Changes to a minibinder against a Chryseobacterium AraC family regulator

The target was an AraC family transcriptional regulator from an unclassified Chryseobacterium, possibly a single domain of it.

Target sequence: MKNKEQLSRNEEITQKFLLLVDRYIADLLEKKIEKQLSTSDFANSLHLAPRHLSNTLKLTLNISPCEVIEKRIIDEVKTLLIQTDSSIADISHQFAYRDTTNFIKFFKGIVGVTPLQFRKREMNVGNQD

Starting binder: SEVAAVLLEFYRASQELAKIPRKIDAASYEQLLRIAEVFERLEPALERAGGSPVLQRRFSRNLRYIRRRIRKYEQ

Co-folded model of the target and the binder:
């Protein structure tokens, strides 16, 4: 049984990681960074081995660091698809994809439909306001 | 930090939101109402903590999305 101090430390690591991921997304959107960061980049910033970061997030959120990053990117992409008229190519470039086809495969692999299909579907259901 | 603590709560609430099916029933509607209350508390908490504009827009977008789902079910 883990004590309260150990759980607090795992939550602190998780909190710092989530903040770094959100800063990364903000930097991408503001074009302050134009390259993709990996799980190892975030672990290095936290002075942790990647396995330690993975183990911590499994305990606190039951999710991998890679999955957190991917879901965060997908959530922001979905927002742009619904709330702007930006092209799929422009959105892909904004998230530092060099090849829009790879971006489409990434999105479809996680969401189950292409970005364009998602945009059309959500405009019919959720965006009547 | 205070921003980071608010962000963790937001991620946990977002995980709960993801479990609610797109086509909701009375039980998942009640769950959606409870999740909406969490996001309604978190949005001003993030503002008080000084969260970035990008992060603030993310919280606001999610809250608007949740409110749209609630309104659609109630109509």
């Amino acid at each position: 049984m883990k004590n309260k101090e150990q759980l607090s430390r795992n939550e602190e690591i998780t909190q710092k990681f989530l903040l770094l991921v959100d800063r990364y997304i903000a930097d991408l959107l503001e074009k302050k960074i134009e390259k993709q960061l990996s799980t190892s980049d975030f672990a290095n910033s936290l002075h942790l081995a990647p396995r330690h970061l993975s183990n911590t997030l499994k305990l606190t959120l039951n999710i991998s660091p890679c999955e957190v990053i991917e879901k965060r990117i997908i959530d922001e992409v979905k927002t742009l698809l619904i709330q702007t008229d930006s092209s799929i190519a422009d959105i892909s470039h904004q998230f530092a994809y060099r090849d829009t086809t790879n971006f489409i495969k990434f999105f479809k692999g996680i969401v189950g439909v292409t970005p364009l299909q998602f945009r059309k579907r959500e405009m019919n259901v959720g965006n009547q306001d | 930090s205070e921003v980071a603590a608010v962000l963790l709560e937001f991620y946990r609430a977002s995980q709960e939101l993801a479990k609610i099916p797109r086509k909701i029933d009375a039980a998942s509607y009640e769950q959606l109402l409870r999740i909406a209350e969490v996001f309604e508390r978190l949005e001003p908490a993030l503002e008080r903590a000084g969260g970035s504009p990008v992060l603030q827009r993310r919280f606001s977008r999610n809250l608007r999305y949740i409110r749209r789902r609630i309104r659609k079910y109630e109509q």

All structures, and every verdict on whether a change helped, hurt or left binding alone, came from computation rather than measurement.

Mutant 1. Glycine in place of the binder's Ser1, with tyrosine in place of Leu55, was predicted to diminish binding. In the parent, here the starting binder, Ser1 had grazed the target's Gln15 and Leu19, while Leu55 on helix 3 had rested against its Asp22. The mutant could not be placed reliably on the target, and neither change could be singled out.

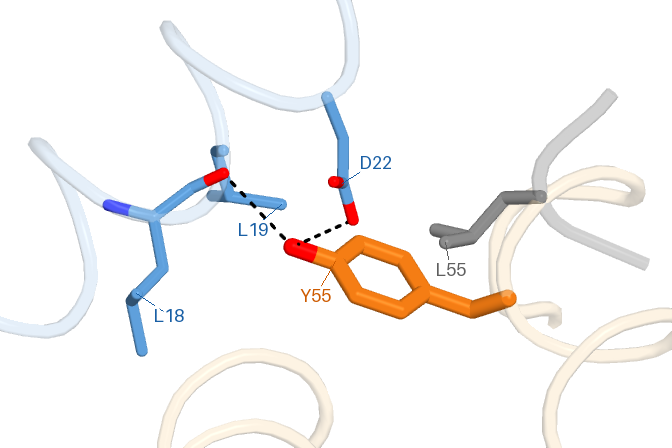
Tyrosine in place of Leu55 near target Leu18, Leu19 and Asp22, with the old side chain gray, the new one orange and target residues blue. These views use one predicted model apiece and draw its polar contacts as dashes; a bond that most other predictions lack is treated as absent in the text.

Mutant 2. Threonine in place of Leu7 and histidine in place of Arg12, both on helix 1, were predicted to diminish binding sharply. Leu7 had packed against the target's Leu18 and Leu19. Arg12 had formed a salt bridge with its Glu11 and a hydrogen bond to its Thr60 backbone. No dependable pose emerged, but threonine offers less hydrophobic surface than leucine, and histidine is shorter than arginine and mostly uncharged, so either could have contributed.

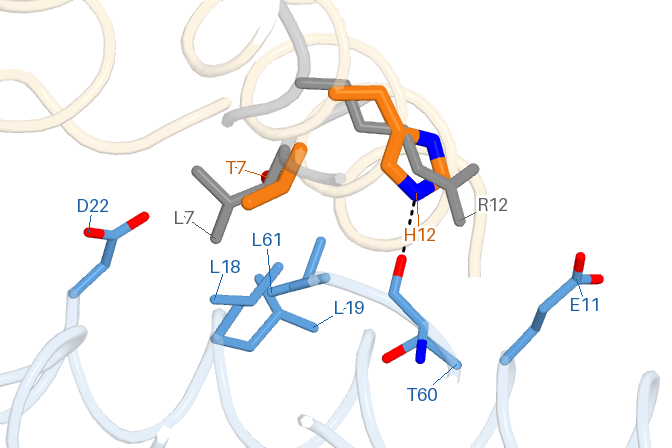
Threonine in place of Leu7 and histidine in place of Arg12, with target Glu11, Leu18, Leu19 and Thr60.

Mutant 3. With leucine in place of Ala5 and phenylalanine in place of Tyr11, predicted binding was essentially unchanged. Leu5 packed against the target's Gln15, which alanine had only brushed. Phe11 kept tyrosine's contact with target Leu18 and added Leu61, Ile63 and Val68, but the binder's Leu8 lost touch with Leu61. Gains and losses may have cancelled, and the parent stayed.

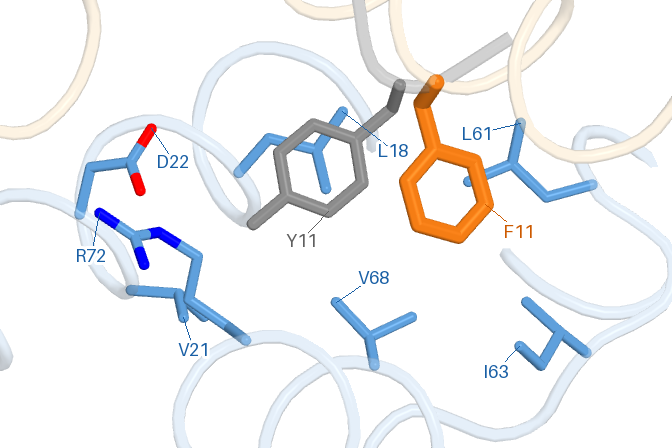
Phenylalanine in place of Tyr11 among target Leu18, Leu61, Ile63 and Val68.

Mutant 4. Phenylalanine in place of Leu55 was predicted to boost binding. The ring made less contact with the target's Asp22 than leucine had, but the binder's nearby Ser52 gained a hydrogen bond to that aspartate. Meanwhile, binder Arg58 lost its salt bridge to target Asp75. The benefit may have been indirect, a small shift that gave Asp22 a polar partner. This mutant became the parent.

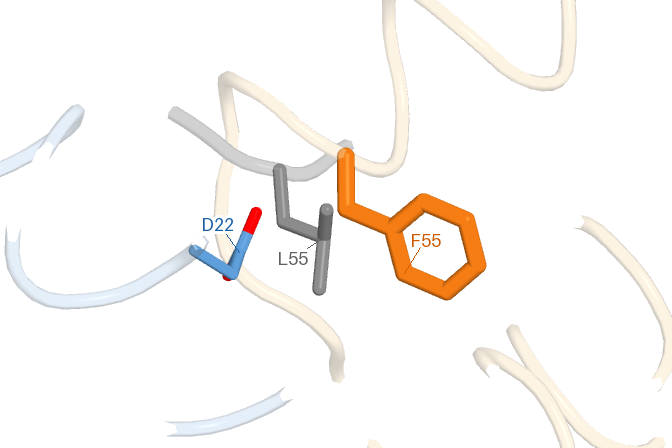
Phenylalanine in place of Leu55 beside target Asp22.

Mutant 5. Valine in place of Ser1, together with arginine in place of Phe55, was predicted to diminish binding greatly. The old residues had only skimmed the target's Leu19 and Asp22, respectively. Arginine might have seemed a natural partner for Asp22, but the model found no trustworthy pose, and such light original contacts did not explain the loss.

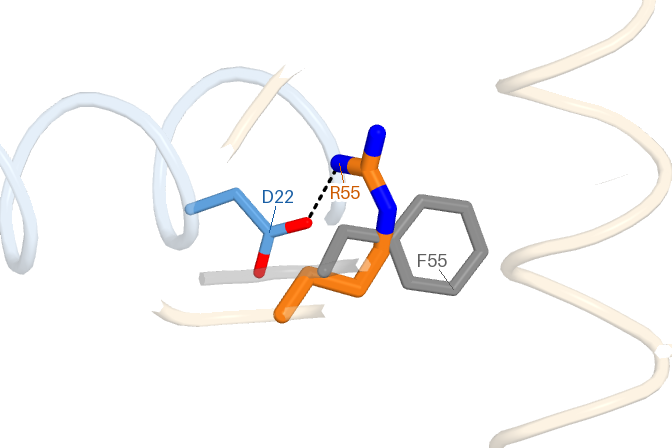
Arginine in place of Phe55 beside target Asp22.

Mutant 6. Tryptophan in place of Lys72 left predicted binding about where it was. The lysine, late in helix 3, had scarcely reached the target's Asp129, and tryptophan made no lasting contact. The position appeared peripheral, and the change was not kept.

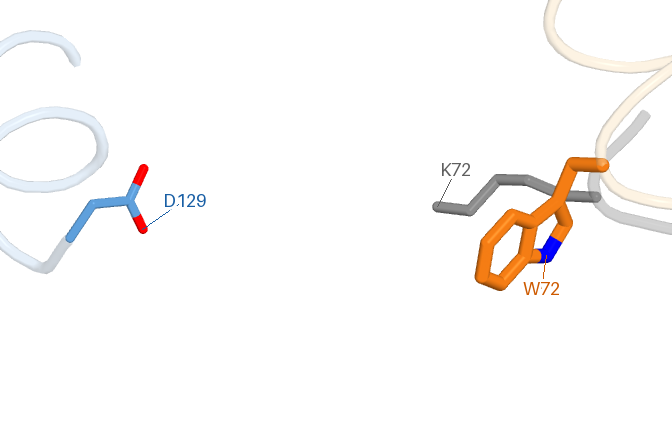
Tryptophan in place of Lys72 near target Asp129.

Mutant 7. Alanine in place of Arg12 was predicted to diminish binding severely, leaving no reliable pose. A methyl group could supply neither the salt bridge to the target's Glu11 nor the hydrogen bond to its Thr60 backbone. As the only change, it suggested that Arg12 anchored helix 1, and that losing it could have accounted for mutant 2.

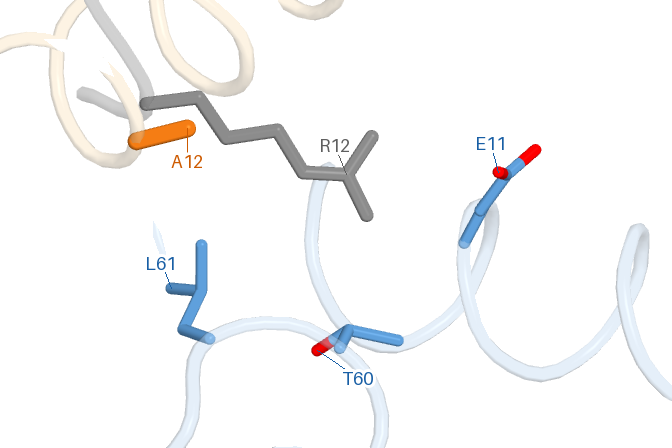
Alanine in place of Arg12, with target Glu11, Thr60 and Leu61.

Mutant 8. Phenylalanine in place of Tyr11, this time with glutamate in place of Ala18, was predicted to boost binding. In this parent, Tyr11 had already lain against the target's Leu18, Leu61 and Val68; Phe11 added Ile63, a hydrophobic setting suited to a ring without a hydroxyl. Farther along helix 1, where Ala18 had made no steady contact, Glu18 formed a salt bridge with target Lys71. Mutant 3 hinted that the new charge pair mattered, but neither change was tested alone. Both passed into the new parent.

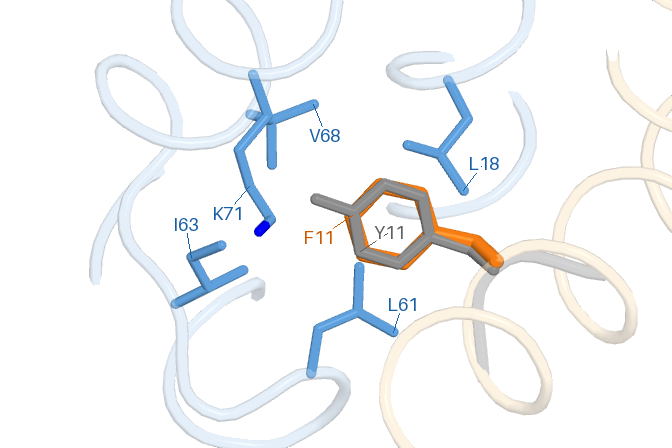
Phenylalanine in place of Tyr11, with target Leu18, Leu61, Ile63, Val68 and Lys71.

Mutant 9. Leucine in place of Ala49, on helix 2, was predicted to diminish binding markedly. Neither residue made steady contact with the target, so the interface offered no explanation. The larger side chain may have disturbed the binder's own packing.

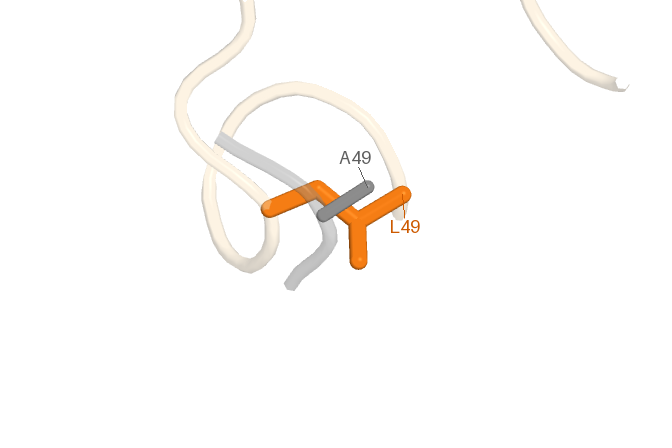
Leucine in place of Ala49, with no target residue close enough to draw.

Mutant 10. A steep fall in predicted binding followed from glutamate in place of Ala5 and phenylalanine in place of Val54. Glu5, like alanine, only grazed the target's Gln15. On helix 3, Val54 had sat against target Ala26; the ring also reached Leu29 and Glu30, and binder Arg61 gained packing against target Thr79. Broader contact thus brought no benefit, though the responsible change remained uncertain.

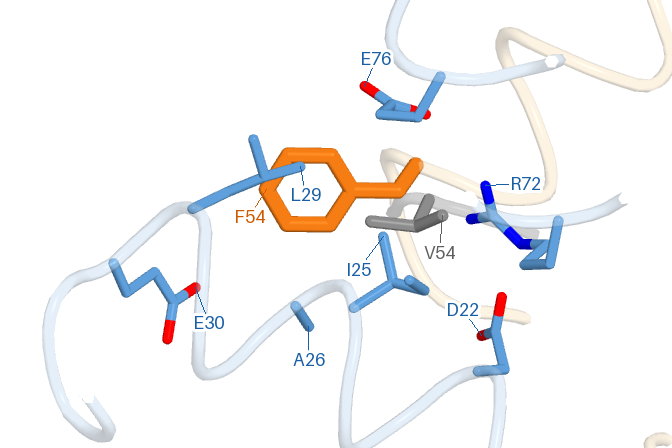
Phenylalanine in place of Val54 near target Ala26, Leu29 and Glu30.

Mutant 11. Arginine in place of Val54 was predicted to diminish binding substantially. It left the target's Ala26, lay against Leu29 and Glu76, and formed a salt bridge with the latter. Elsewhere, binder Leu7 reached target Asp22 and binder Arg58 regained its bridge to Asp75, but Ser52 lost its hydrogen bond to Asp22. Taken with mutant 10, this suggested that a large residue at position 54 shifted helix 3 from its preferred seat.

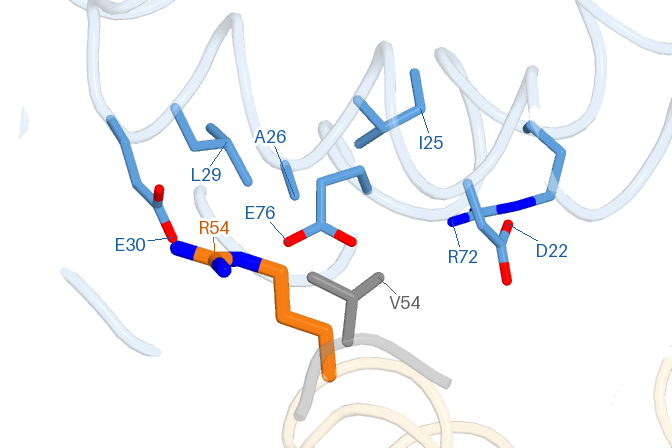
Arginine in place of Val54 near target Ala26, Leu29 and Glu76.

Mutant 12. With tyrosine in place of Ala4, binding was predicted to diminish greatly. Alanine had packed against the target's Gln15, and tyrosine extended to Lys16 and Leu19 as well. The added contacts did not explain the drop, though a bulky ring may have kept helix 1 from lying close.

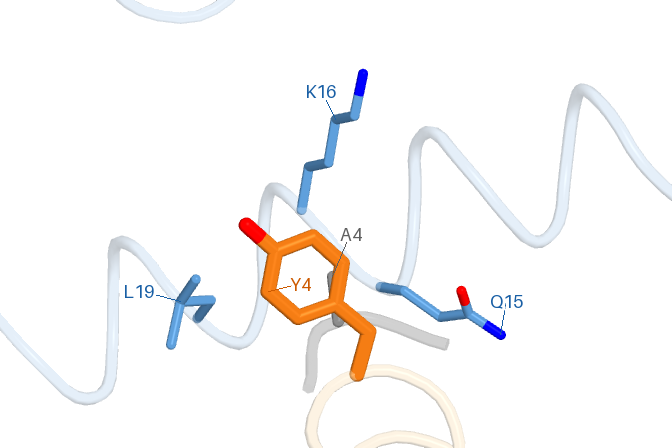
Tyrosine in place of Ala4 against target Gln15, Lys16 and Leu19.

Mutant 13. Arginine in place of Ser1 was predicted to diminish binding. Serine's faint contacts with the target's Gln15 and Leu19 disappeared, and arginine found no steady partner. That seemed too little to explain the result, but it raised the possibility that replacing Ser1 had also cost mutants 1 and 5.

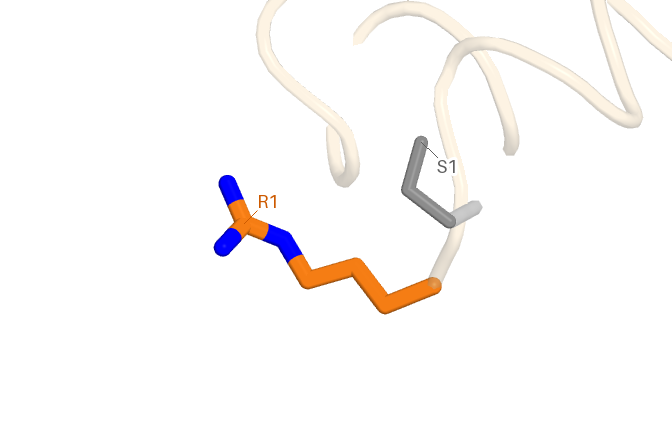
Arginine in place of Ser1, with the old binder overlaid on the new pose and no target residue near enough to draw.

Mutant 14. Glutamine in place of Ala5 and phenylalanine in place of Leu8 were together predicted to diminish binding. Position 5 still only brushed the target's Gln15. Phe8 kept leucine's packing against target Glu11, Gln15 and Leu18 and added Thr14 and Leu61, but binder Arg12 lost its salt bridge to Glu11. The ring may have crowded out that pairing, although it was not tested alone.

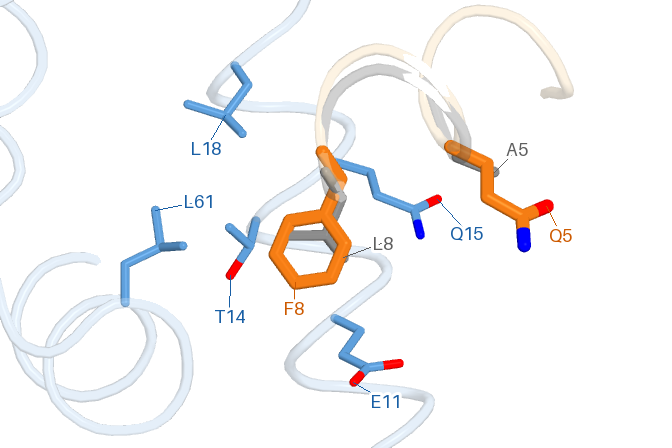
Glutamine in place of Ala5 and phenylalanine in place of Leu8, with target Glu11, Thr14, Gln15, Leu18 and Leu61.

Mutant 15. Tyrosine in place of both Leu7 and Arg12 was predicted to diminish binding drastically, and no credible pose was found. Leu7 had covered the target's Leu18 and Leu19, while Arg12 had engaged its Glu11, Thr60 and Leu61. An uncharged ring could not reproduce the salt bridge. Since losing Arg12 alone had been so costly, the effect of Tyr7 remained unknown.

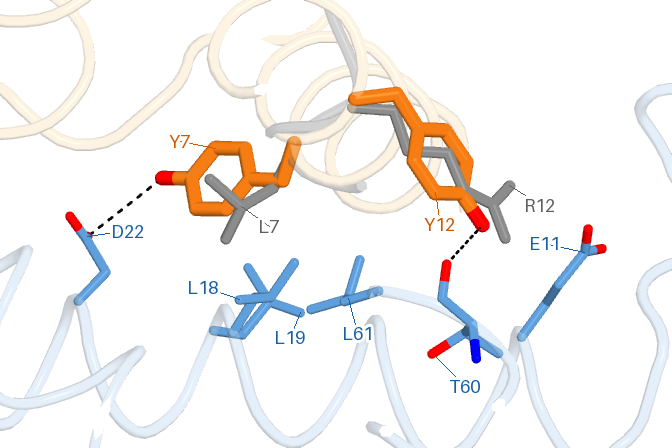
Tyrosine in place of Leu7 and Arg12, with target Glu11, Leu18, Leu19, Thr60 and Leu61.

Mutant 16. Glycine in place of Ala4, with aspartate in place of Arg58, was predicted to boost binding strongly. Gly4 only skimmed the target's Gln15 and Leu19, whereas alanine had packed against Gln15. Arg58 had pressed against the like-charged target Arg72. Asp58 formed a salt bridge with that arginine and a hydrogen bond to Thr79, despite lying against the acidic Asp75 and Glu76. Binder Val3, Phe11 and Val54 also gained packing against target Leu19, Arg72 and Ile25, respectively. Turning repulsion into attraction was a plausible cause, but glycine may also have let helix 1 settle closer. Both changes were kept.

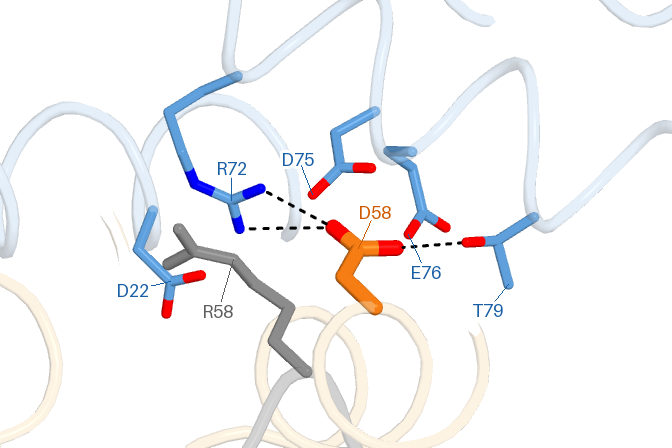
Aspartate in place of Arg58 among target Arg72, Asp75, Glu76 and Thr79.

Mutant 16 was the best design overall, with far stronger predicted binding than the start and a confidently modelled interface. It carried Gly4, Phe11, Glu18, Phe55 and Asp58.

Final binder: SEVGAVLLEFFRASQELEKIPRKIDAASYEQLLRIAEVFERLEPALERAGGSPVFQRDFSRNLRYIRRRIRKYEQ

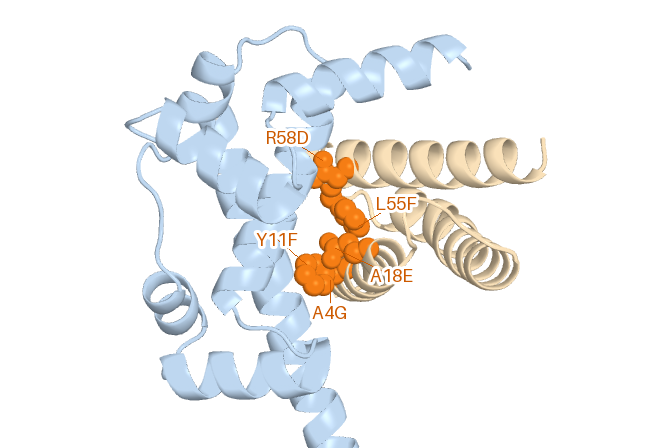
The final complex, with the target pale blue, the binder pale orange and side chains that differ from the start as orange spheres.

On binder helix 1, the predictions favored hydrophobic Val3, Leu7, Leu8 and Phe11 over the target patch formed by Leu18, Leu19, Leu61, Ile63 and Val68. Polar residues bordered this packing: Arg12, the best-supported requirement, held target Glu11 and the Thr60 backbone, binder Gln15 bonded to the Leu61 backbone, and Glu18 paired with Lys71.

Around helix 3, they favored Ser52 bonded to target Asp22, compact Val54, Phe55, and charges matched to individual neighbors. Asp58 faced target Arg72, while binder Arg57, Arg61 and Arg68 paired with Glu76, Asp75 and Glu122, respectively, although those arginines were never varied.

The predictions argued against replacing Arg12, against bulk at binder positions 4, 49 and 54, and against arginine at position 1. Less certainly, they disfavored a ring at position 8 and a positive charge at 58. Extra contacts were a poor guide to predicted binding, particularly when an existing salt bridge or hydrogen bond was lost along the way.